The starting design is a 63-residue minibinder whose two helices lie against a (2Fe-2S)-binding protein from Bacteroidota. All structures here are models, and the effects on binding are computed estimates that no experiment has tested.

Target sequence: MPTITFKNKTISCKPGEILRDALHRHKLNVHNGHARILNCRGFGSCGTCAVKILGKVNPHTVKEQIRLSFPPHCQDNGLRLACQVSVTEDIVITKYPGFWGEQVK

Starting binder sequence: HPEEEEELIEIIKEIRMMKRMIRRVMKRMPPNPENREIRAFLEDMDDFFEKMLEALEEMLEEQ

Predicted structure:
Amino acid sequence: MPTITFKNKTISCKPGEILRDALHRHKLNVHNGHARILNCRGFGSCGTCAVKILGKVNPHTVKEQIRLSFPPHCQDNGLRLACQVSVTEDIVITKYPGFWGEQVK
Amino acid sequence: HPEEEEELIEIIKEIRMMKRMIRRVMKRMPPNPENREIRAFLEDMDDFFEKMLEALEEMLEEQ
């Protein structure tokens, strides 16, 4: 089973499980602040589930490519939308500050 | 709470700016079959952000 490491916790998930769903099933919220309530629940339209991923995952989806093209996101920041990521191998994720997780160092 | 109020105001400004950009992009994108899915997603984004603005503005008024 692939593993996800987030906030110094490691969980396992089914191969191909959506990252956002796996984290939330283990009560690890991927959203910051008010975005914990105000989000699109994985539709891919809001951009509040953005994270940095270390490890191999699926290519960016079309929805993800579109949303990450609009501010405050920028495709050059190397972020992925957790609701658009299918987990098949071990990964480590980082959530940056900001309502969108957009405040990449 | 002044710090929460400032945060909500900034998020609202960001969403309003993004909605303007969505509308600008859609104006340049003709409604032909090749663009149908992308335009539908942009409309979904815009609709969702409108609902998000309504919720954020309610929260701001309750401050």

Helix 1 of the binder runs from the target's H34, past F99 and W100, to F70 and P71. Helix 2 returns along the target's I66, crosses the loop spanning C40 to C46, and ends near L38 and H34. Most contacts are nonpolar. Each mutant is compared with its parent, the best design up to that point. Mutated positions always belong to the binder, and the residues they contact to the target.

L56V shortens a leucine that rests on the target's L38, late in helix 2. The mutant is level with its parent in the prediction, and the parent is kept. V56 only grazes L38, so close packing here seems to matter little.

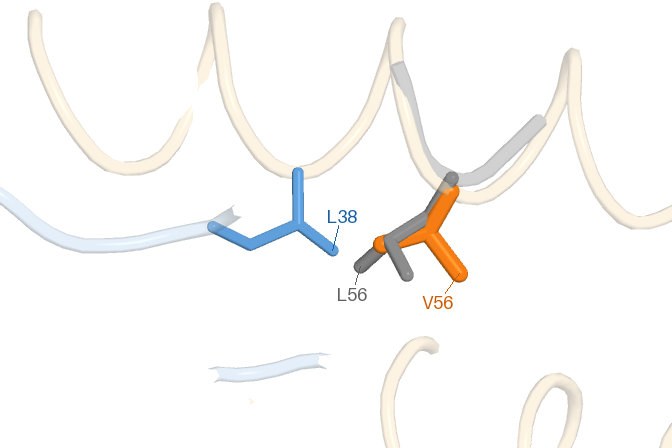
L56V beside the target's L38, with the old side chain in gray, the new one in orange and the target in blue. Dashes in these pictures mark polar contacts in a single prediction; some don't hold up in repeat predictions, and the text doesn't count them.

I11M replaces a helix 1 isoleucine that lies against the target's F99. The mutation is computed to be strongly unfavorable. M11 still reaches F99 and the binder's F49 gains R67, but L8 leaves H34 and M18 leaves R67 and F70. The longer, unbranched side chain may disturb how the whole helix sits.

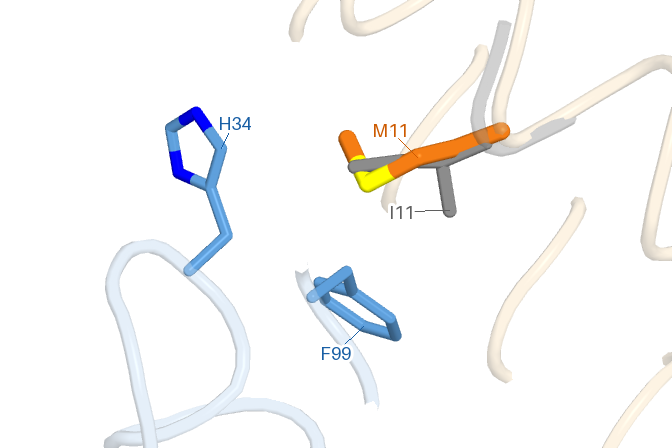
I11M with the target's H34 and F99.

I11V and E14L together shorten the residue on F99 and remove a glutamate that hydrogen-bonds to the target's W100 near the like-charged E102. Predicted binding is essentially unchanged, and neither is retained. V11 touches F99 and W100, L14 packs against W100, and the binder's M17 gains P71 while F49 loses W100. Added nonpolar contact and relief of charge repulsion may offset the lost hydrogen bond.

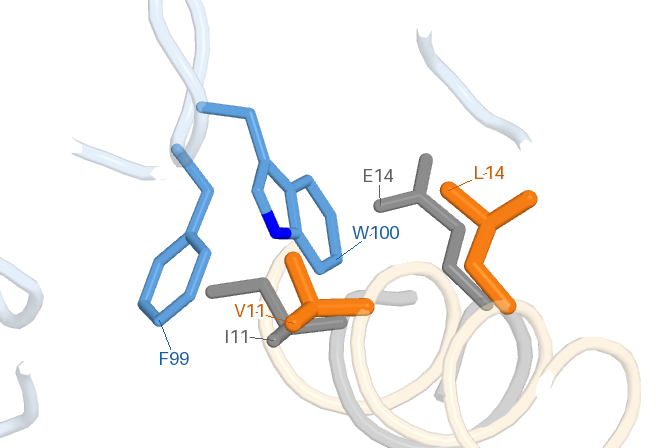
I11V and E14L with the target's F99 and W100.

L42W puts tryptophan in place of a helix 2 leucine that contacts the target's F70. This mutant is a much poorer predicted binder. W42 touches both I66 and F70, but the binder's V25 loses F70, and M18 and M45 lose R67. The large ring probably crowds its neighbors off the target.

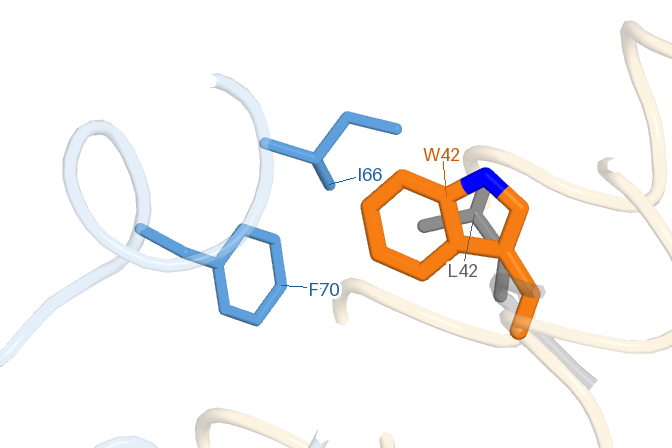
L42W with the target's I66 and F70.

F48M and L56Q alter two helix 2 residues, a phenylalanine on the target's N39, C40 and C46 and the leucine on L38. The pair comes out far behind in the prediction. M48 keeps only C40, Q56 stays on L38, and the binder's M45 and M59 lose F70 and H34, respectively. A flexible methionine may fit the loop poorly, or a polar amide may be ill suited to L38, but the two effects cannot be separated.

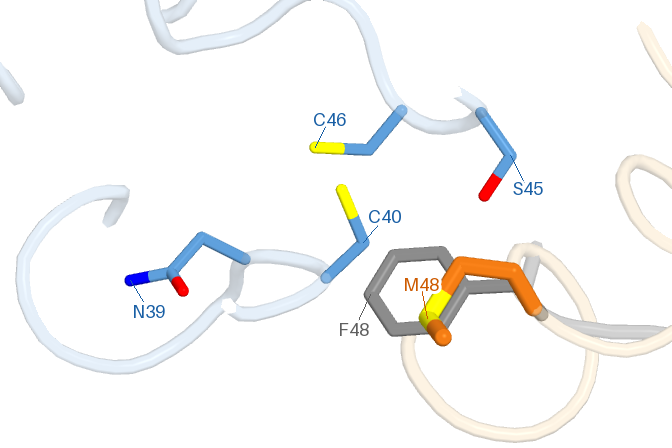
F48M with the target's N39, C40, S45 and C46.

K19I and D44A remove a helix 1 lysine with no steady target contact and a helix 2 aspartate that leans on the target's F43. The result is computed to be neutral, so the parent stands. I19 makes no lasting contact either, A44 still meets F43, and the binder's F49 picks up S45. Neither charge appears essential.

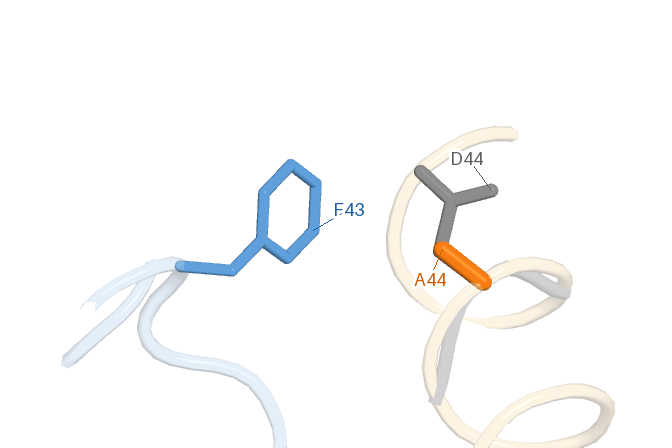
D44A beside the target's F43.

F41H changes a helix 2 phenylalanine lying among the target's F43, G44, S45, K63 and I66. The mutant is a better predicted binder and becomes the parent. H41 gives up F43, keeps the other contacts, and hydrogen-bonds to the backbone of G44 and K63. The binder's L42 also gains I66, and F49 gains R67. Histidine likely suits this site because it keeps a flat ring for packing while satisfying backbone groups that phenylalanine cannot bond with.

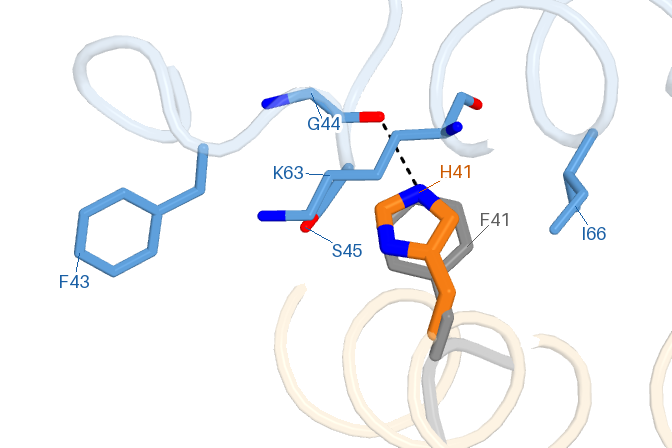
F41H with the target's F43, G44, S45, K63 and I66.

L8F and I11Y place aromatic rings on helix 1, where leucine meets the target's H34 and isoleucine meets F99. Together they are computed to be highly unfavorable. Both rings keep those partners, while the binder's A55 loses its contact with L38. Excess bulk at position 11 would agree with the I11M result, although F8 may also contribute.

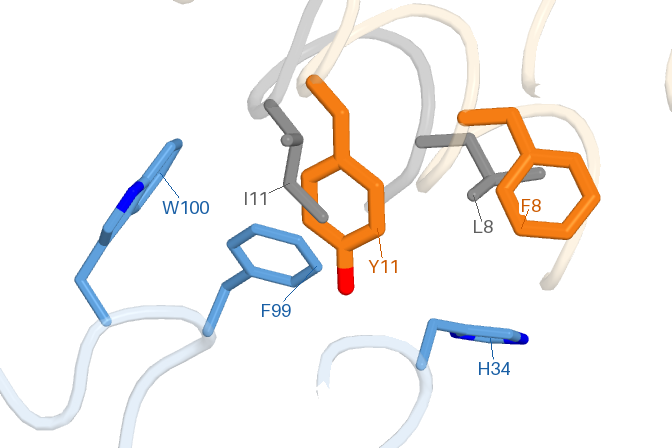
L8F and I11Y with the target's H34, F99 and W100.

L8M changes only the leucine on H34. The prediction puts mutant and parent about even, and the parent is retained. M8 packs against H34 much as leucine does, suggesting that this site accepts either medium-sized nonpolar side chain.

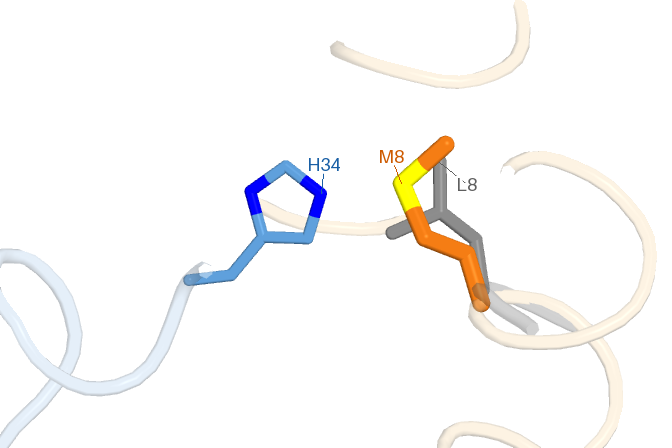
L8M beside the target's H34.

L8A and L42K trim that same leucine and put a charge in place of the one that now touches the target's I66 and F70. The double mutant falls well behind in the prediction. A8 no longer holds H34, while K42 still lies on I66 and F70. Lost packing and the cost of placing a charge against nonpolar residues are both plausible causes.

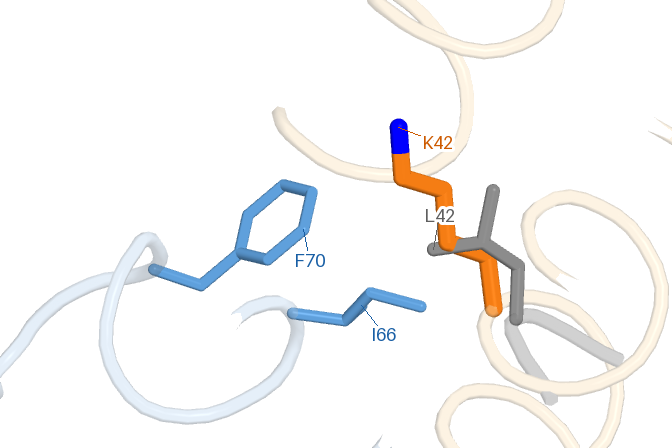
L42K with the target's I66 and F70.

I15F and H41N enlarge a helix 1 isoleucine on the target's W100 and replace the histidine bonded to the G44 and K63 backbone. The mutant is a far poorer predicted binder. Its placement on the target is too uncertain for contacts to be read. Crowding at W100 or loss of the histidine ring could each be responsible.

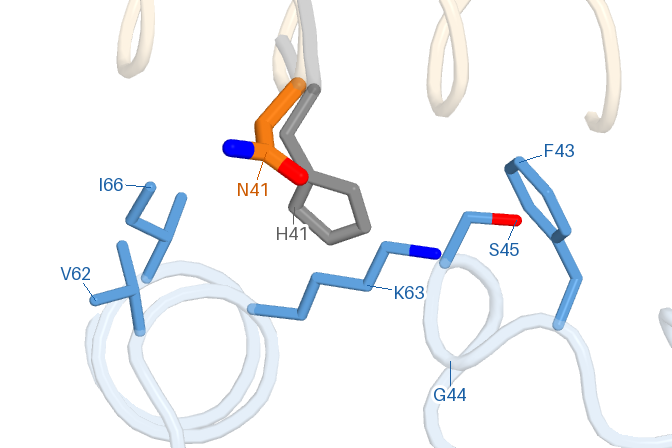
H41N with the target's F43, G44, S45, V62, K63 and I66.

E37Q neutralizes a helix 2 glutamate that just brushes the target's V62. The computed effect is negligible, and the mutation is dropped. Q37 is equally marginal to the interface, so the charge here probably counts for little.

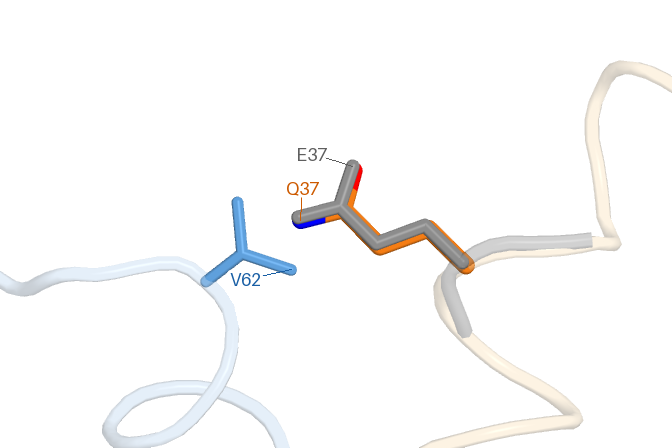
E37Q beside the target's V62.

I11W substitutes the largest side chain for the isoleucine on F99. It comes out far behind in the prediction, and the model finds no reliable binding arrangement. Taken with the methionine, tyrosine and valine variants, this suggests that the site has room only for a compact residue.

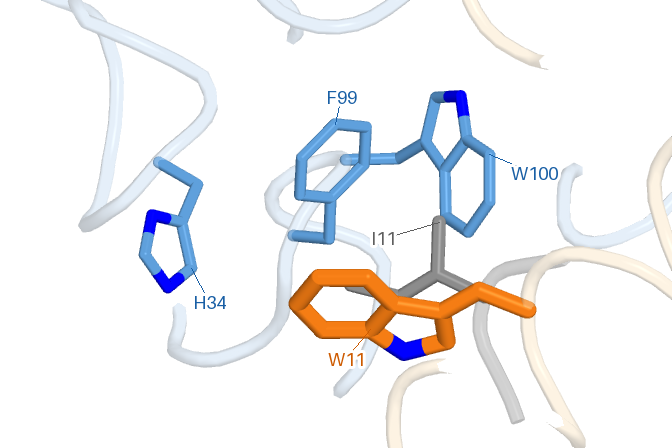
I11W with the target's H34, F99 and W100.

M18L and F48T change a helix 1 methionine on the target's R67, F70 and W100, and the phenylalanine on N39, C40 and C46. The combination is computed to be favorable, and both mutations pass into the new parent. L18 keeps F70 and W100 and trades R67 for P71. T48 leaves N39 and C40, packs against S45 and C46, and hydrogen-bonds to S45. Elsewhere, the binder's E4 and D44 engage H34 and F43, respectively, while H41 loses its packing on G44 and A55 loses L38. Leucine may fit the aromatic patch more snugly, and threonine offers the loop a hydroxyl that phenylalanine and methionine lack, but neither mutation can be credited alone.

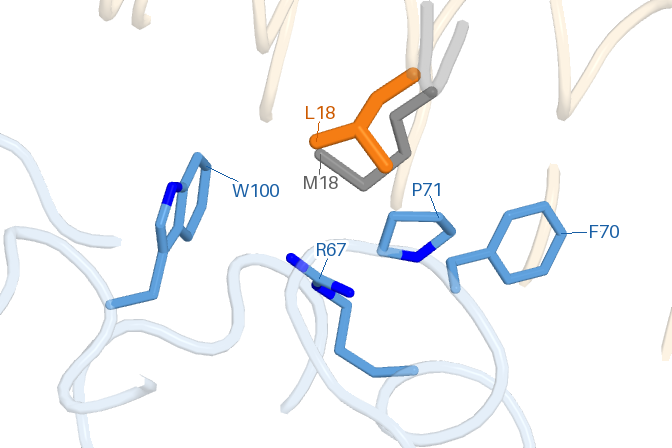
M18L with the target's R67, F70, P71 and W100.

P31D replaces a proline in the loop joining the binder's helices, where there is no steady target contact. The mutant is neither a better nor a poorer predicted binder and is set aside. D31 also stays clear of the target, which probably explains the indifference.

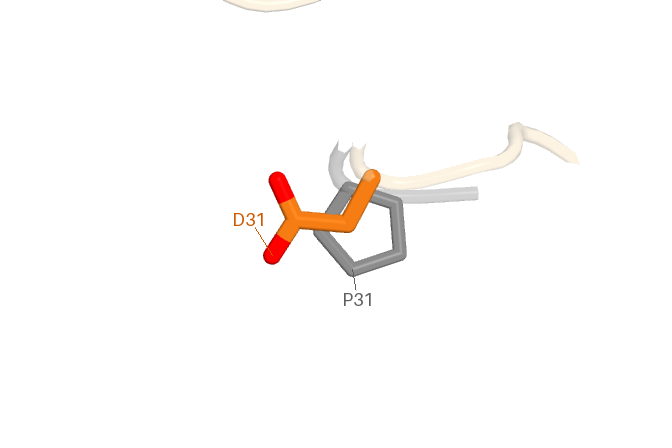
P31D, with no target residue near enough to be drawn.

M17V and L18I introduce β-branched residues into helix 1, at a methionine without steady target contact and at the leucine on F70, P71 and W100. The prediction shows a tie, leaving the parent in place. V17 does not engage the target, and I18 keeps the leucine's partners. Either isomer appears able to fill this patch.

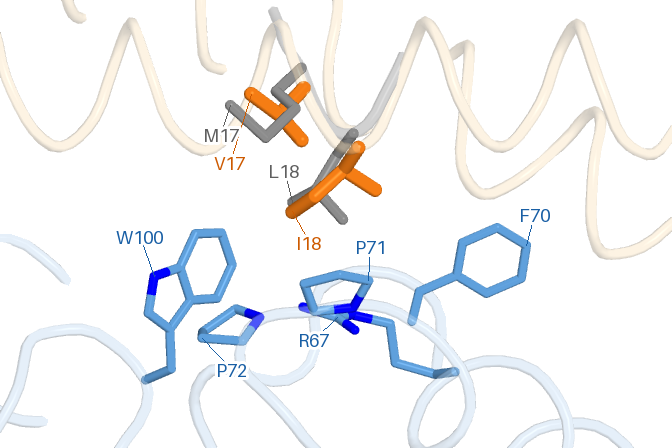
M17V and L18I with the target's R67, F70, P71, P72 and W100.

D44A, this time alone, shortens the aspartate on the target's F43. It is computed to make little difference and is not adopted. A44 preserves the contact, implying that the part of the side chain nearest the backbone suffices.

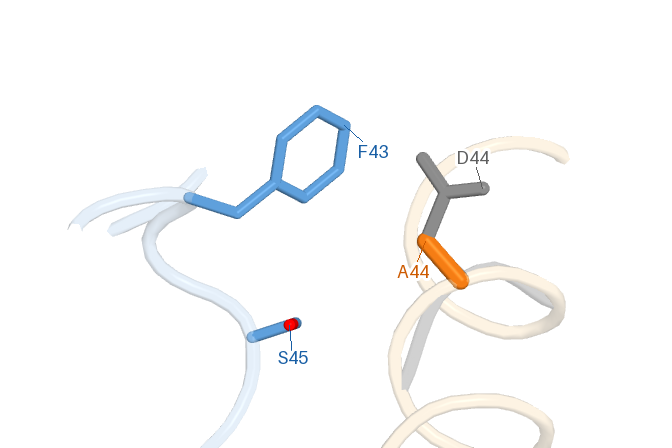
D44A with the target's F43 and S45.

K19L and E61A remove a charge from each helix, at positions with no lasting target contact. The mutant draws level in the prediction, and the parent is kept. Neither new residue engages the target, consistent with both sites lying outside the interface.

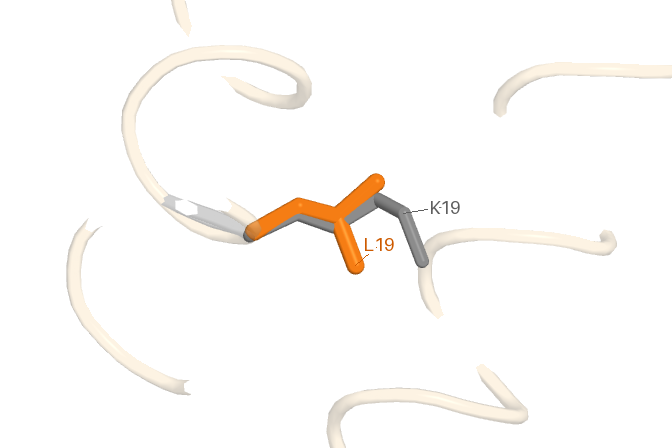
K19L, with no target residue close enough to appear.

The best design overall carries M18L, F41H and F48T. It is a much better predicted binder than the starting design, and its interface is modeled with confidence.

Final binder sequence: HPEEEEELIEIIKEIRMLKRMIRRVMKRMPPNPENREIRAHLEDMDDTFEKMLEALEEMLEEQ

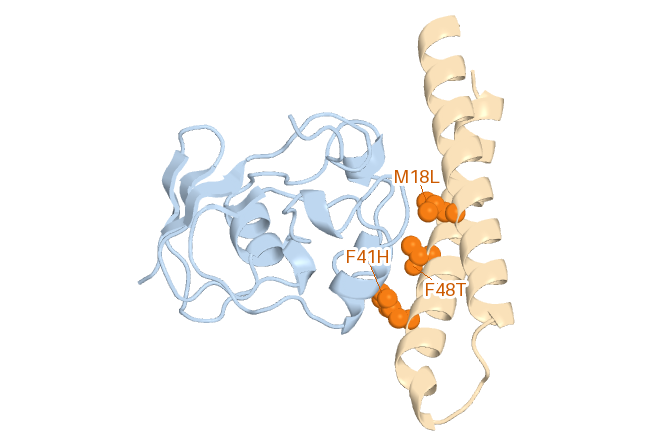
The final complex, with the target in pale blue, the binder in pale orange and the side chains that differ from the start as orange spheres.

Against this target, the predictions favor a closely fitted nonpolar surface with a few well-placed hydrogen-bonding groups. On helix 1, they favor compact aliphatic residues: isoleucine or perhaps valine at position 11 against the target's F99, and leucine or isoleucine at 18 against F70, P71 and W100. The binder's I15 and E14 also meet W100, while M21, I22 and V25 surround F70. Leucine or methionine serves at position 8, against H34.

On helix 2, the predictions favor leucine at 42 against the target's I66 and F70, with the binder's M45 and F49 packing nearby. Beside the target's G44–C46 loop they favor smaller polar residues: histidine at 41, bonding to the G44 and K63 backbone, and threonine at 48, bonding to S45, although threonine is supported only in combination with M18L.

The clearest things to avoid are long or bulky side chains at 11 and tryptophan at 42, which are computed to be costly even where the new residue still touches the target. Paired mutations also caution against lysine at 42, alanine or phenylalanine at 8, phenylalanine at 15, asparagine at 41, methionine at 48 and glutamine at 56. The substitutions tried at 17, 19, 31, 37, 44 and 61 leave predicted binding about the same.